# Designing a minibinder against a Bacillota 8-oxo-dGTP diphosphatase

This site on 8-oxo-dGTP diphosphatase from Bacillota poses a mixed chemical problem. Acidic side chains, exposed backbone groups and hydrophobic patches lie close together, many of them on loops, and an 80-residue binder has to accommodate them all at once.

Target: MEKWDVYDKNRKFLHRTHERGVPIKDGDYHIVAHAWIRNNQKQLLLTKRHPNKPFGDLWEYPGGSIMIGESSLQGVLREIKEEIGVNLDPNNATLLKTERRDQYHDFNDIWLFDQEVDLSETSLQPEEVMDIKWVSKDELNEMEEENLLVPLVYIKELFD

Starting binder: MEDEELTEEEKKANEKLLEAALKGIEKRKGAKREKAEELYEQMEKAFKEKRPKKFKHSVIKILGYFQFLEDQENGRPSRR

Backbone model:
Amino acid sequence: MEKWDVYDKNRKFLHRTHERGVPIKDGDYHIVAHAWIRNNQKQLLLTKRHPNKPFGDLWEYPGGSIMIGESSLQGVLREIKEEIGVNLDPNNATLLKTERRDQYHDFNDIWLFDQEVDLSETSLQPEEVMDIKWVSKDELNEMEEENLLVPLVYIKELFD
Amino acid sequence: MEDEELTEEEKKANEKLLEAALKGIEKRKGAKREKAEELYEQMEKAFKEKRPKKFKHSVIKILGYFQFLEDQENGRPSRR
Repeated sequence: MEKWDVYDKNRKFLHRTHERGVPIKDGDYHIVAHAWIRNNQKQLLLTKRHPNKPFGDLWEYPGGSIMIGESSLQGVLREIKEEIGVNLDPNNATLLKTERRDQYHDFNDIWLFDQEVDLSETSLQPEEVMDIKWVSKDELNEMEEENLLVPLVYIKELFD
Repeated sequence: MEDEELTEEEKKANEKLLEAALKGIEKRKGAKREKAEELYEQMEKAFKEKRPKKFKHSVIKILGYFQFLEDQENGRPSRR
């Protein structure tokens, strides 16, 4: 069973853990992290969620929950390797933004990696990721208009 | 870009989905209610625009959020 380190609303570490599937206490938060991956053409990488997951068939930039004992960077590197088989370079990581999401009981760390990825060499985790693609700004806007995007923060300045 | 027009039966089913979503919102407060209302507005807009694929995507969003909340409240697996 997966376990998470617990923080308060100001991101103070509370030195206790929470298990996946246990009701989260009001005022308790965990950390999730997502990765924007950007190529030399200033396109950003999106993945399509498996239809059996919540938000199935919608697209997102990938990520997941940070496990006990991991830093945010360690966790996002692990999640990307697990989901799409990509070894992101931690030396090129930039923490763009952290947001507290009271509607999800978490802090969402949004990372940027400027790194080329050959999509033909990715290995998608078959129970979690259905598809992967590079998108331009116009393509992201079209997907947003069609309600195709998982509700996350989409930082459109990254295309500039 | 829209697909095929809905039958009257399908239109009625979508109206029932809108009603069910409103009932799910009524149970919520604070930031959780605000999020659900935001997603409902997307549903309602897609319905009024007669955009069936867009409406389907909005249903996935709001049901996904309700499922997340139910799982969290009942100790079931939450989203990644």

Every structure and outcome here comes from computational prediction, and none is measured.

Initially, the binder's second helix lies against the target's Asp102, Gln103 and His105. Its third helix runs from the target's Glu145 and Glu146, past Leu58 and Phe55, to Tyr104, and its tail reaches target Arg20 and Gly64. A script picks the changes, and each design is compared with the current lead, beginning with the starting binder.

## Design 1: A31V, I60T, F68H

Binder Ala31 rests on target Asp102, Ile60 on target Phe55 and Leu58, and Phe68 on target Tyr104. The predicted verdict on changing them together is a large loss, with no reliable binding mode. Threonine and histidine make hydrophobic contact points more polar, a plausible cause, though no change is isolated.

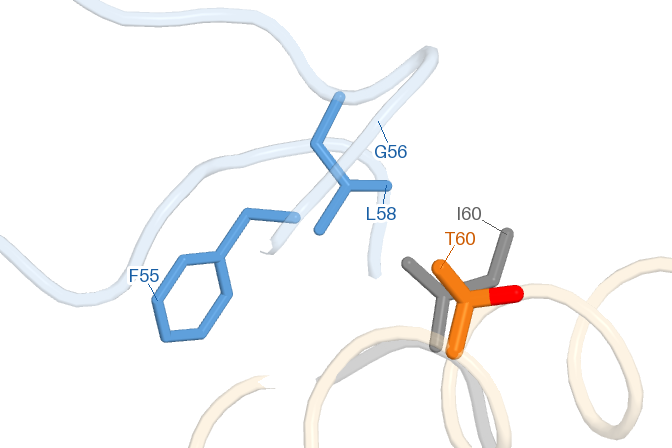
I60T laid onto the earlier pose near target Phe55, Gly56 and Leu58, with the old side chain gray, the new one orange and target residues blue. Throughout, dashed lines are the polar contacts of just the one model drawn; the text follows the consensus of the predictions, so the two can differ.

## Design 2: M1L, K54R

Binder Met1 grazes target Glu146, while Lys54 pairs with target Glu145 and contacts Glu146 and Asn147. Next to the current lead, this variant is predicted to bind worse. Leu1 now meets target Leu148, and Arg54 forms salt bridges with both glutamates. These contacts look favorable and do not explain the decline.

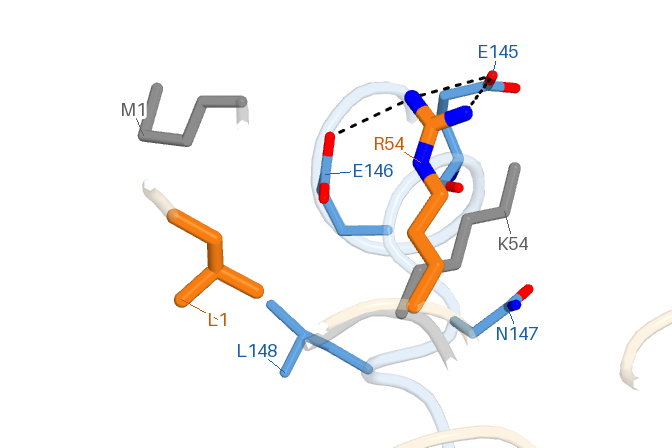
K54R and M1L beside target Glu145, Glu146, Asn147 and Leu148.

## Design 3: A31G, Y65L, F68R

Binder Ala31 touches target Asp102. Tyr65 and Phe68 both lean on target Tyr104, and Tyr65 also hydrogen-bonds to the target's Gln103 backbone. The changes render the binder far less potent in the prediction, and no dependable complex emerges. Stripping both aromatic rings from around target Tyr104 may be responsible.

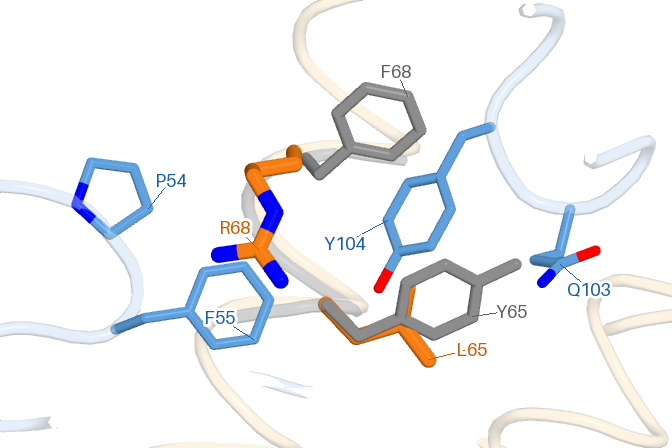
F68R and Y65L laid onto the earlier pose near target Pro54, Phe55, Gln103 and Tyr104.

## Design 4: G64P, F68W, R79E

Binder Gly64 skims target Pro54 and Phe55, Phe68 contacts target Tyr104, and Arg79 only brushes target Arg20 and Arg49. Applied to the current lead, this set strongly disfavors predicted binding and leaves the placement uncertain. Proline could disrupt the third helix, although the larger ring and the charge reversal are also suspects.

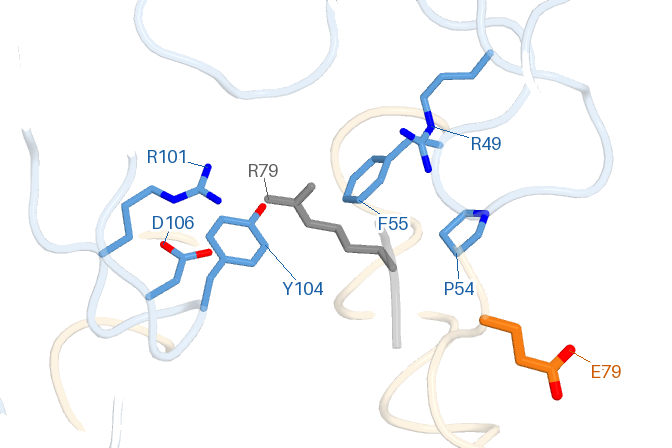
R79E laid onto the earlier pose near target Arg49, Pro54, Phe55, Arg101 and Tyr104.

## Design 5: S58R, Y65N

Binder Ser58 lies at the edge of target Asn147, and Tyr65 engages target Gln103 and Tyr104. Modelled target engagement is sharply reduced, with no trustworthy pose. Asparagine probably cannot match tyrosine's reach or ring surface, and arginine may crowd the space at position 58.

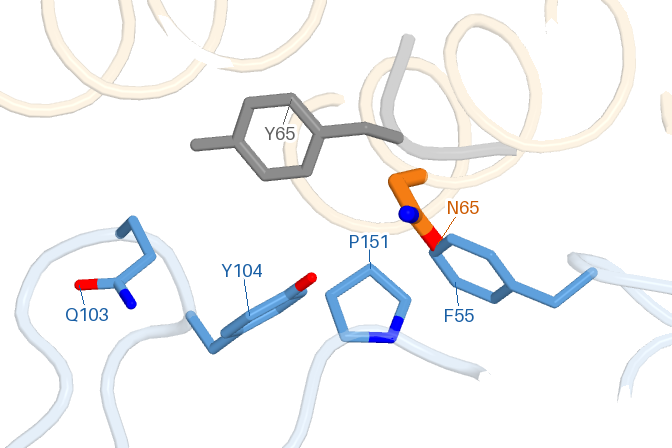
Y65N laid onto the earlier pose near target Phe55, Gln103, Tyr104 and Pro151.

## Design 6: M1Q, A31G, K61N

Binder Met1 hardly contacts target Glu146, Ala31 sits on target Asp102, and Lys61 lies along target Leu58 and Asn147. The prediction suggests much poorer binding and fails to place the binder convincingly. Asparagine may be too short to cover the surface that lysine does, but the companion changes cloud that inference.

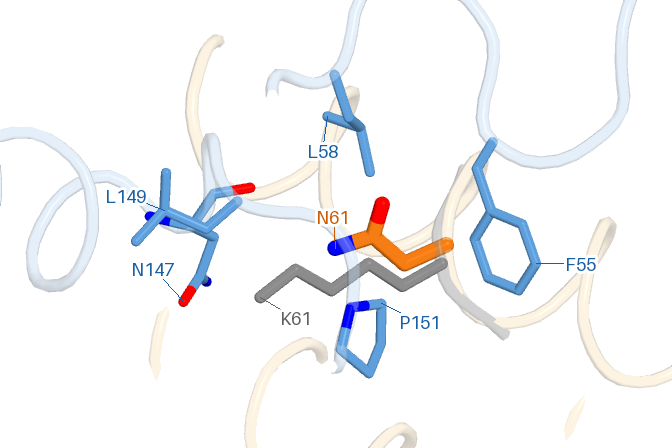
K61N laid onto the earlier pose near target Phe55, Leu58, Asn147, Leu149 and Pro151.

## Design 7: H57R, K61M

On the third helix, binder His57 hydrogen-bonds to the target's Glu146 backbone and touches Asn147 and Leu148. Lys61, a turn along, contacts target Leu58 and Asn147. The computed verdict is a gain, and this design becomes the current lead.

Arg57 keeps the histidine's contacts, adds a salt bridge to target Glu146 and reaches target Leu58. Met61 extends to target Pro151, while binder Arg80 loses its salt bridge to target Glu60. Better charge pairing and extra nonpolar contact could each contribute.

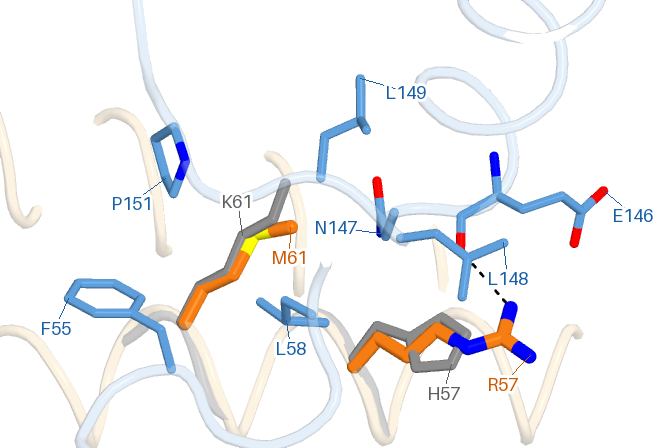
H57R and K61M among target Leu58, Glu146, Asn147, Leu148 and Pro151.

## Design 8: A31E, K45E, R57F

Binder Ala31 contacts target Asp102 and Gln103, Lys45 has no lasting partner, and Arg57 holds target Glu146. Next to the current lead, the variant is expected to bind far worse, and its position cannot be resolved. Phenylalanine cannot form arginine's salt bridge, and a glutamate near target Asp102 is likely to be repelled.

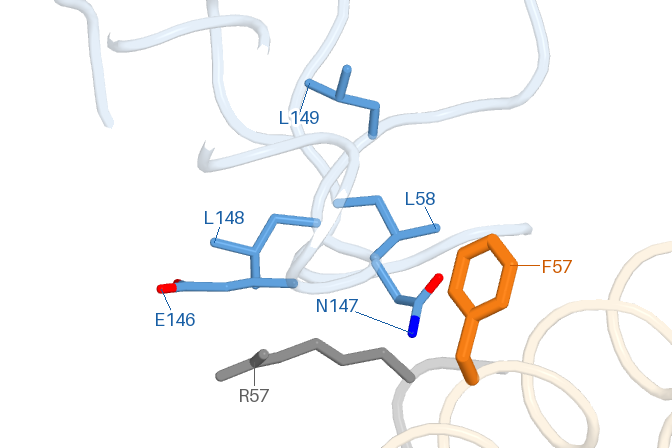
R57F near target Leu58, Glu146, Asn147, Leu148 and Leu149.

## Design 9: S58I, S78G

Binder Ser58 just reaches target Asn147, and the backbone of Ser78 hydrogen-bonds to target Arg20. These changes leave the binder much less potent by prediction, without a credible docked structure. The old contacts offer little explanation, since glycine could keep a backbone bond. Bulk at 58 or a looser tail might matter.

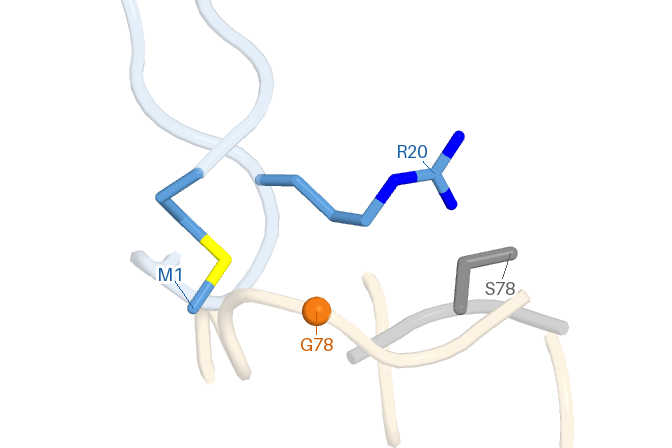
S78G laid onto the earlier pose near target Met1 and Arg20.

## Design 10: K32Q, G64M, G75M

Binder Lys32 hydrogen-bonds to target His105. Gly64 lightly touches target Pro54 and Phe55, and Gly75 skirts target Gly21, Val22 and Pro23. Applied to the current lead, the changes heavily disfavor modelled binding, and no clear pose results. Both glycines may occupy places too tight for methionine.

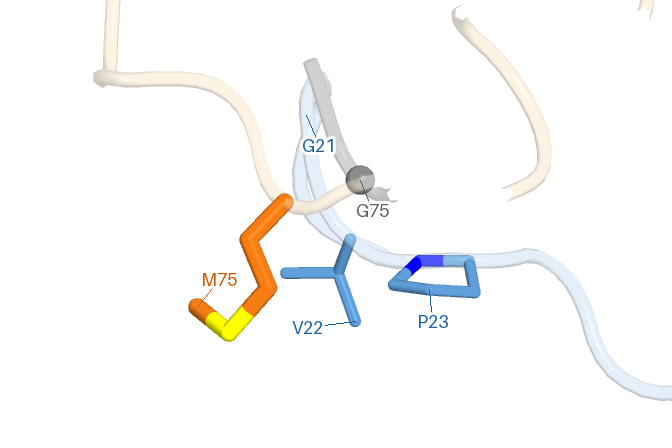
G75M laid onto the earlier pose near target Gly21, Val22 and Pro23.

## Design 11: K35M, M61K, R79Y

Binder Lys35 rests on target Gln103, Met61 on target Leu58, Asn147 and Pro151, and Arg79 on target Pro54. Predicted engagement improves, making this the current lead.

Met35 spreads across target Gln103, Tyr104 and Pro151, and binder Leu39 joins it at Pro151. The restored Lys61 hydrogen-bonds to target Asn147, while Tyr79 merely grazes target Arg49. Binder Lys45 gains a salt bridge to target Glu145, and Lys32 loses its bond to target His105. The broader hydrophobic patch is a likely contributor, though it is not tested alone.

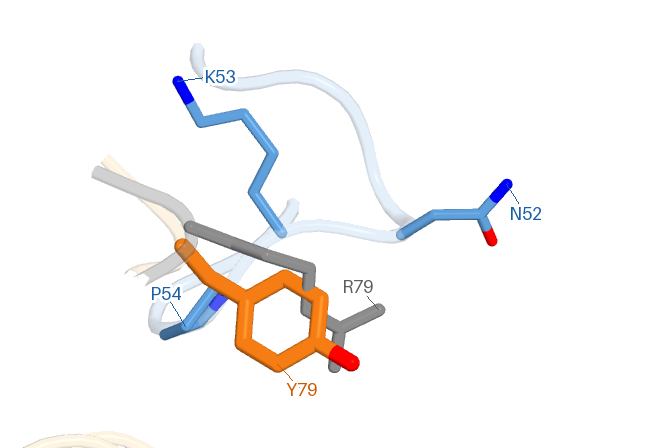
R79Y near target Asn52, Lys53 and Pro54.

## Design 12: K32E, R51L, E73K

Binder Lys32 now only skims target Asp102, Gln103 and His105. Arg51 forms a salt bridge with target Glu146, and Glu73 brushes target Pro23. The calculation suggests essentially unchanged binding, so the lead stays.

Glu32 settles on target Gln103, Leu51 makes no stable contact, and Lys73 remains peripheral. Binder Met35 slips off target Gln103 and Tyr104, while Tyr65 gains a hydrogen bond to that tyrosine. The Arg51 salt bridge seems dispensable, unless the gains mask its loss.

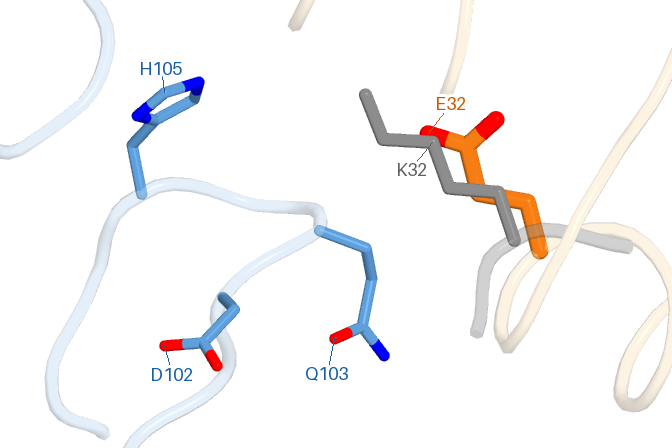
K32E beside target Asp102, Gln103 and His105.

## Design 13: K61Q, R80V

Binder Lys61 contacts target Asn147 and Pro151. The terminal Arg80 lies by target Gly63 and Gly64 and pairs with target Glu79 and Glu83. The predicted verdict is a gain, and both changes pass into the current lead.

Gln61 lies on target Leu58 and Asn147 and hydrogen-bonds to the Leu149 backbone. Val80 takes up a different spot, against target Phe55, Tyr104 and Leu152, with backbone hydrogen bonds to target His34 and Arg101. Sheltering a small hydrophobic side chain may outweigh the lost salt bridges, although Gln61 could share the credit.

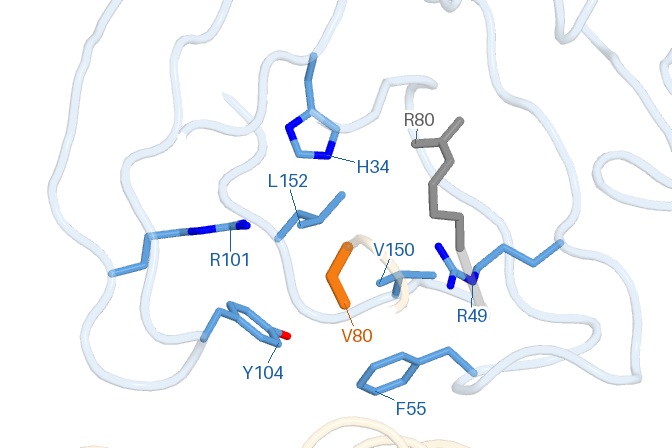
R80V, with the old binder laid onto the new pose, among target His34, Phe55, Arg101, Tyr104 and Leu152.

## Design 14: A31Q, R57K

Binder Ala31 sits against target Asp102 and Gln103. Arg57 grips target Glu146 by both backbone and side chain and also contacts Asn147 and Leu148. Next to the current lead, this variant is predicted to bind far worse.

The binder shifts. Gln31 hydrogen-bonds to the target's Asp102 backbone, Lys57 scarcely reaches target Asn147, and Met35 leaves target Tyr104 and Pro151. Positive charge alone may not suffice at 57, or the larger residue at 31 may displace the binder.

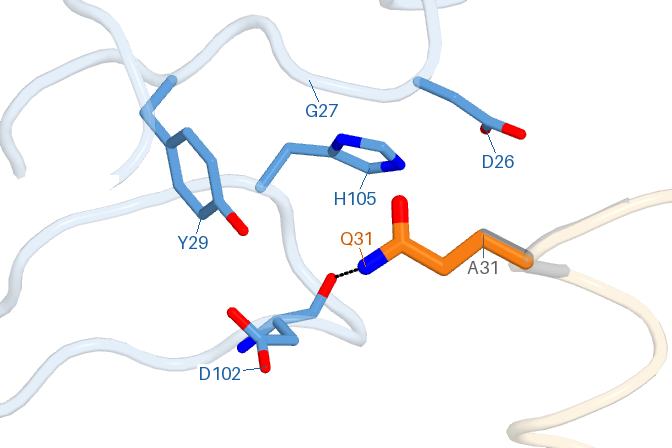
A31Q, with the old binder laid onto the new pose, near target Asp26, Tyr29, Asp102 and His105.

## Design 15: S58N, E73K, V80M

Binder Ser58 and Glu73 make glancing contact with target Asn147 and Pro23, respectively, while Val80 nestles among target Phe55, Tyr104 and Leu152. The changes render the binder less potent in the model.

Asn58 hydrogen-bonds to target Asn147, but the backbone of binder Lys54 loses its bond there. Lys73 stays marginal. Met80 moves to target His34, Gly63 and Gly64, which suggests that it fits valine's hydrophobic spot poorly.

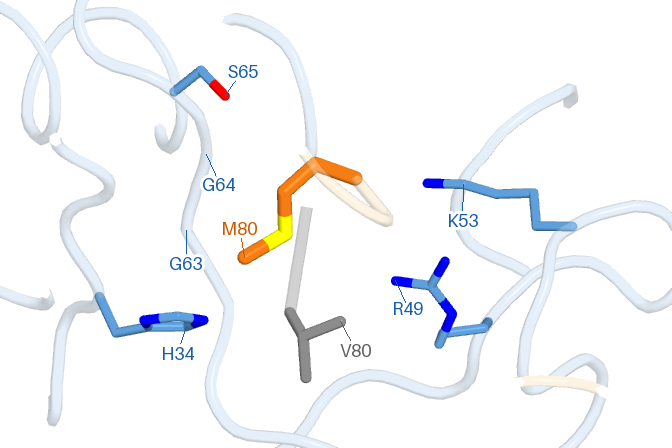
V80M near target His34, Lys53, Gly63 and Gly64.

## Design 16: A31G, R76M

Binder Ala31 contacts target Asp102 and Gln103, and Arg76 grazes target Arg20. Applied to the current lead, the pair is about neutral for predicted binding and is not kept.

Gly31 loses touch with the target, while Met76 lies against target Arg20. Binder Met35 and Tyr65 give up some contacts around target Gln103, and Gln61 gains target Pro151. Glycine at 31 is tolerated here, so the failures of designs 3 and 6 more likely reflect its companion changes, though the lead has also changed since then.

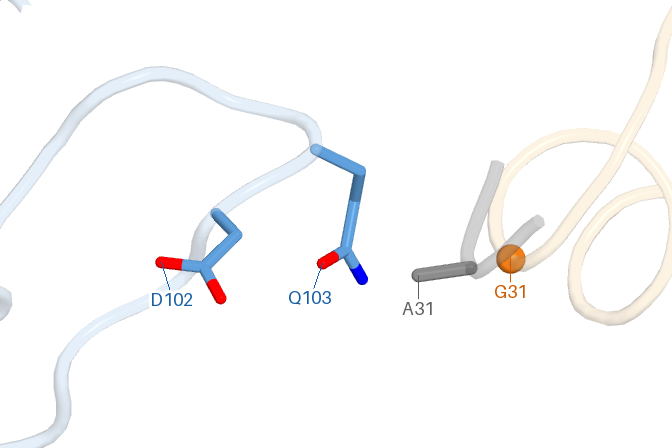
A31G beside target Asp102 and Gln103.

## The final design

Design 13 is the best overall, and its predicted binding is far better than that of the starting binder. It carries K35M, H57R, K61Q, R79Y and R80V. In its confidently modelled interface, Tyr79 lies on target Trp4 and Ser65.

Final binder: MEDEELTEEEKKANEKLLEAALKGIEKRKGAKREMAEELYEQMEKAFKEKRPKKFKRSVIQILGYFQFLEDQENGRPSYV

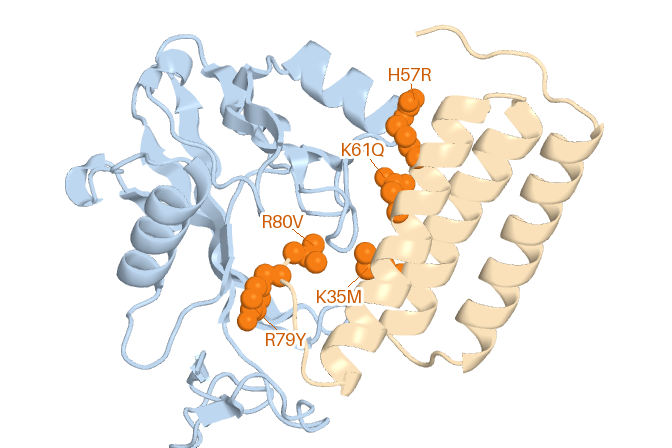
The whole final complex, with the target pale blue, the binder pale orange and side chains that differ from the start as orange spheres.

## What this target wants

Since every design combines changes, preferences at single positions are inferences. At the target's Glu145 and Glu146, the predictions favor binder Lys54 and Arg57, and designs that swap either for the other basic residue fare worse. Beside them, binder position 61 accepts lysine, methionine or glutamine, all long enough to lie along target Asn147, with glutamine also bonding to the target backbone.

Around target Phe55, Leu58, Tyr104 and Pro151, the predictions favor hydrophobic cover from binder Met35, Leu39 and Ile60, together with the rings of Tyr65 and Phe68. A compact Val80 completes this patch while its backbone meets polar partners.

They also favor keeping binder positions 31, 58, 64 and 75 small. The things to avoid are bulk at those positions, proline within the third helix, and polar replacements for Ile60, Tyr65 or Phe68. Extra salt bridges do not by themselves ensure better predicted binding.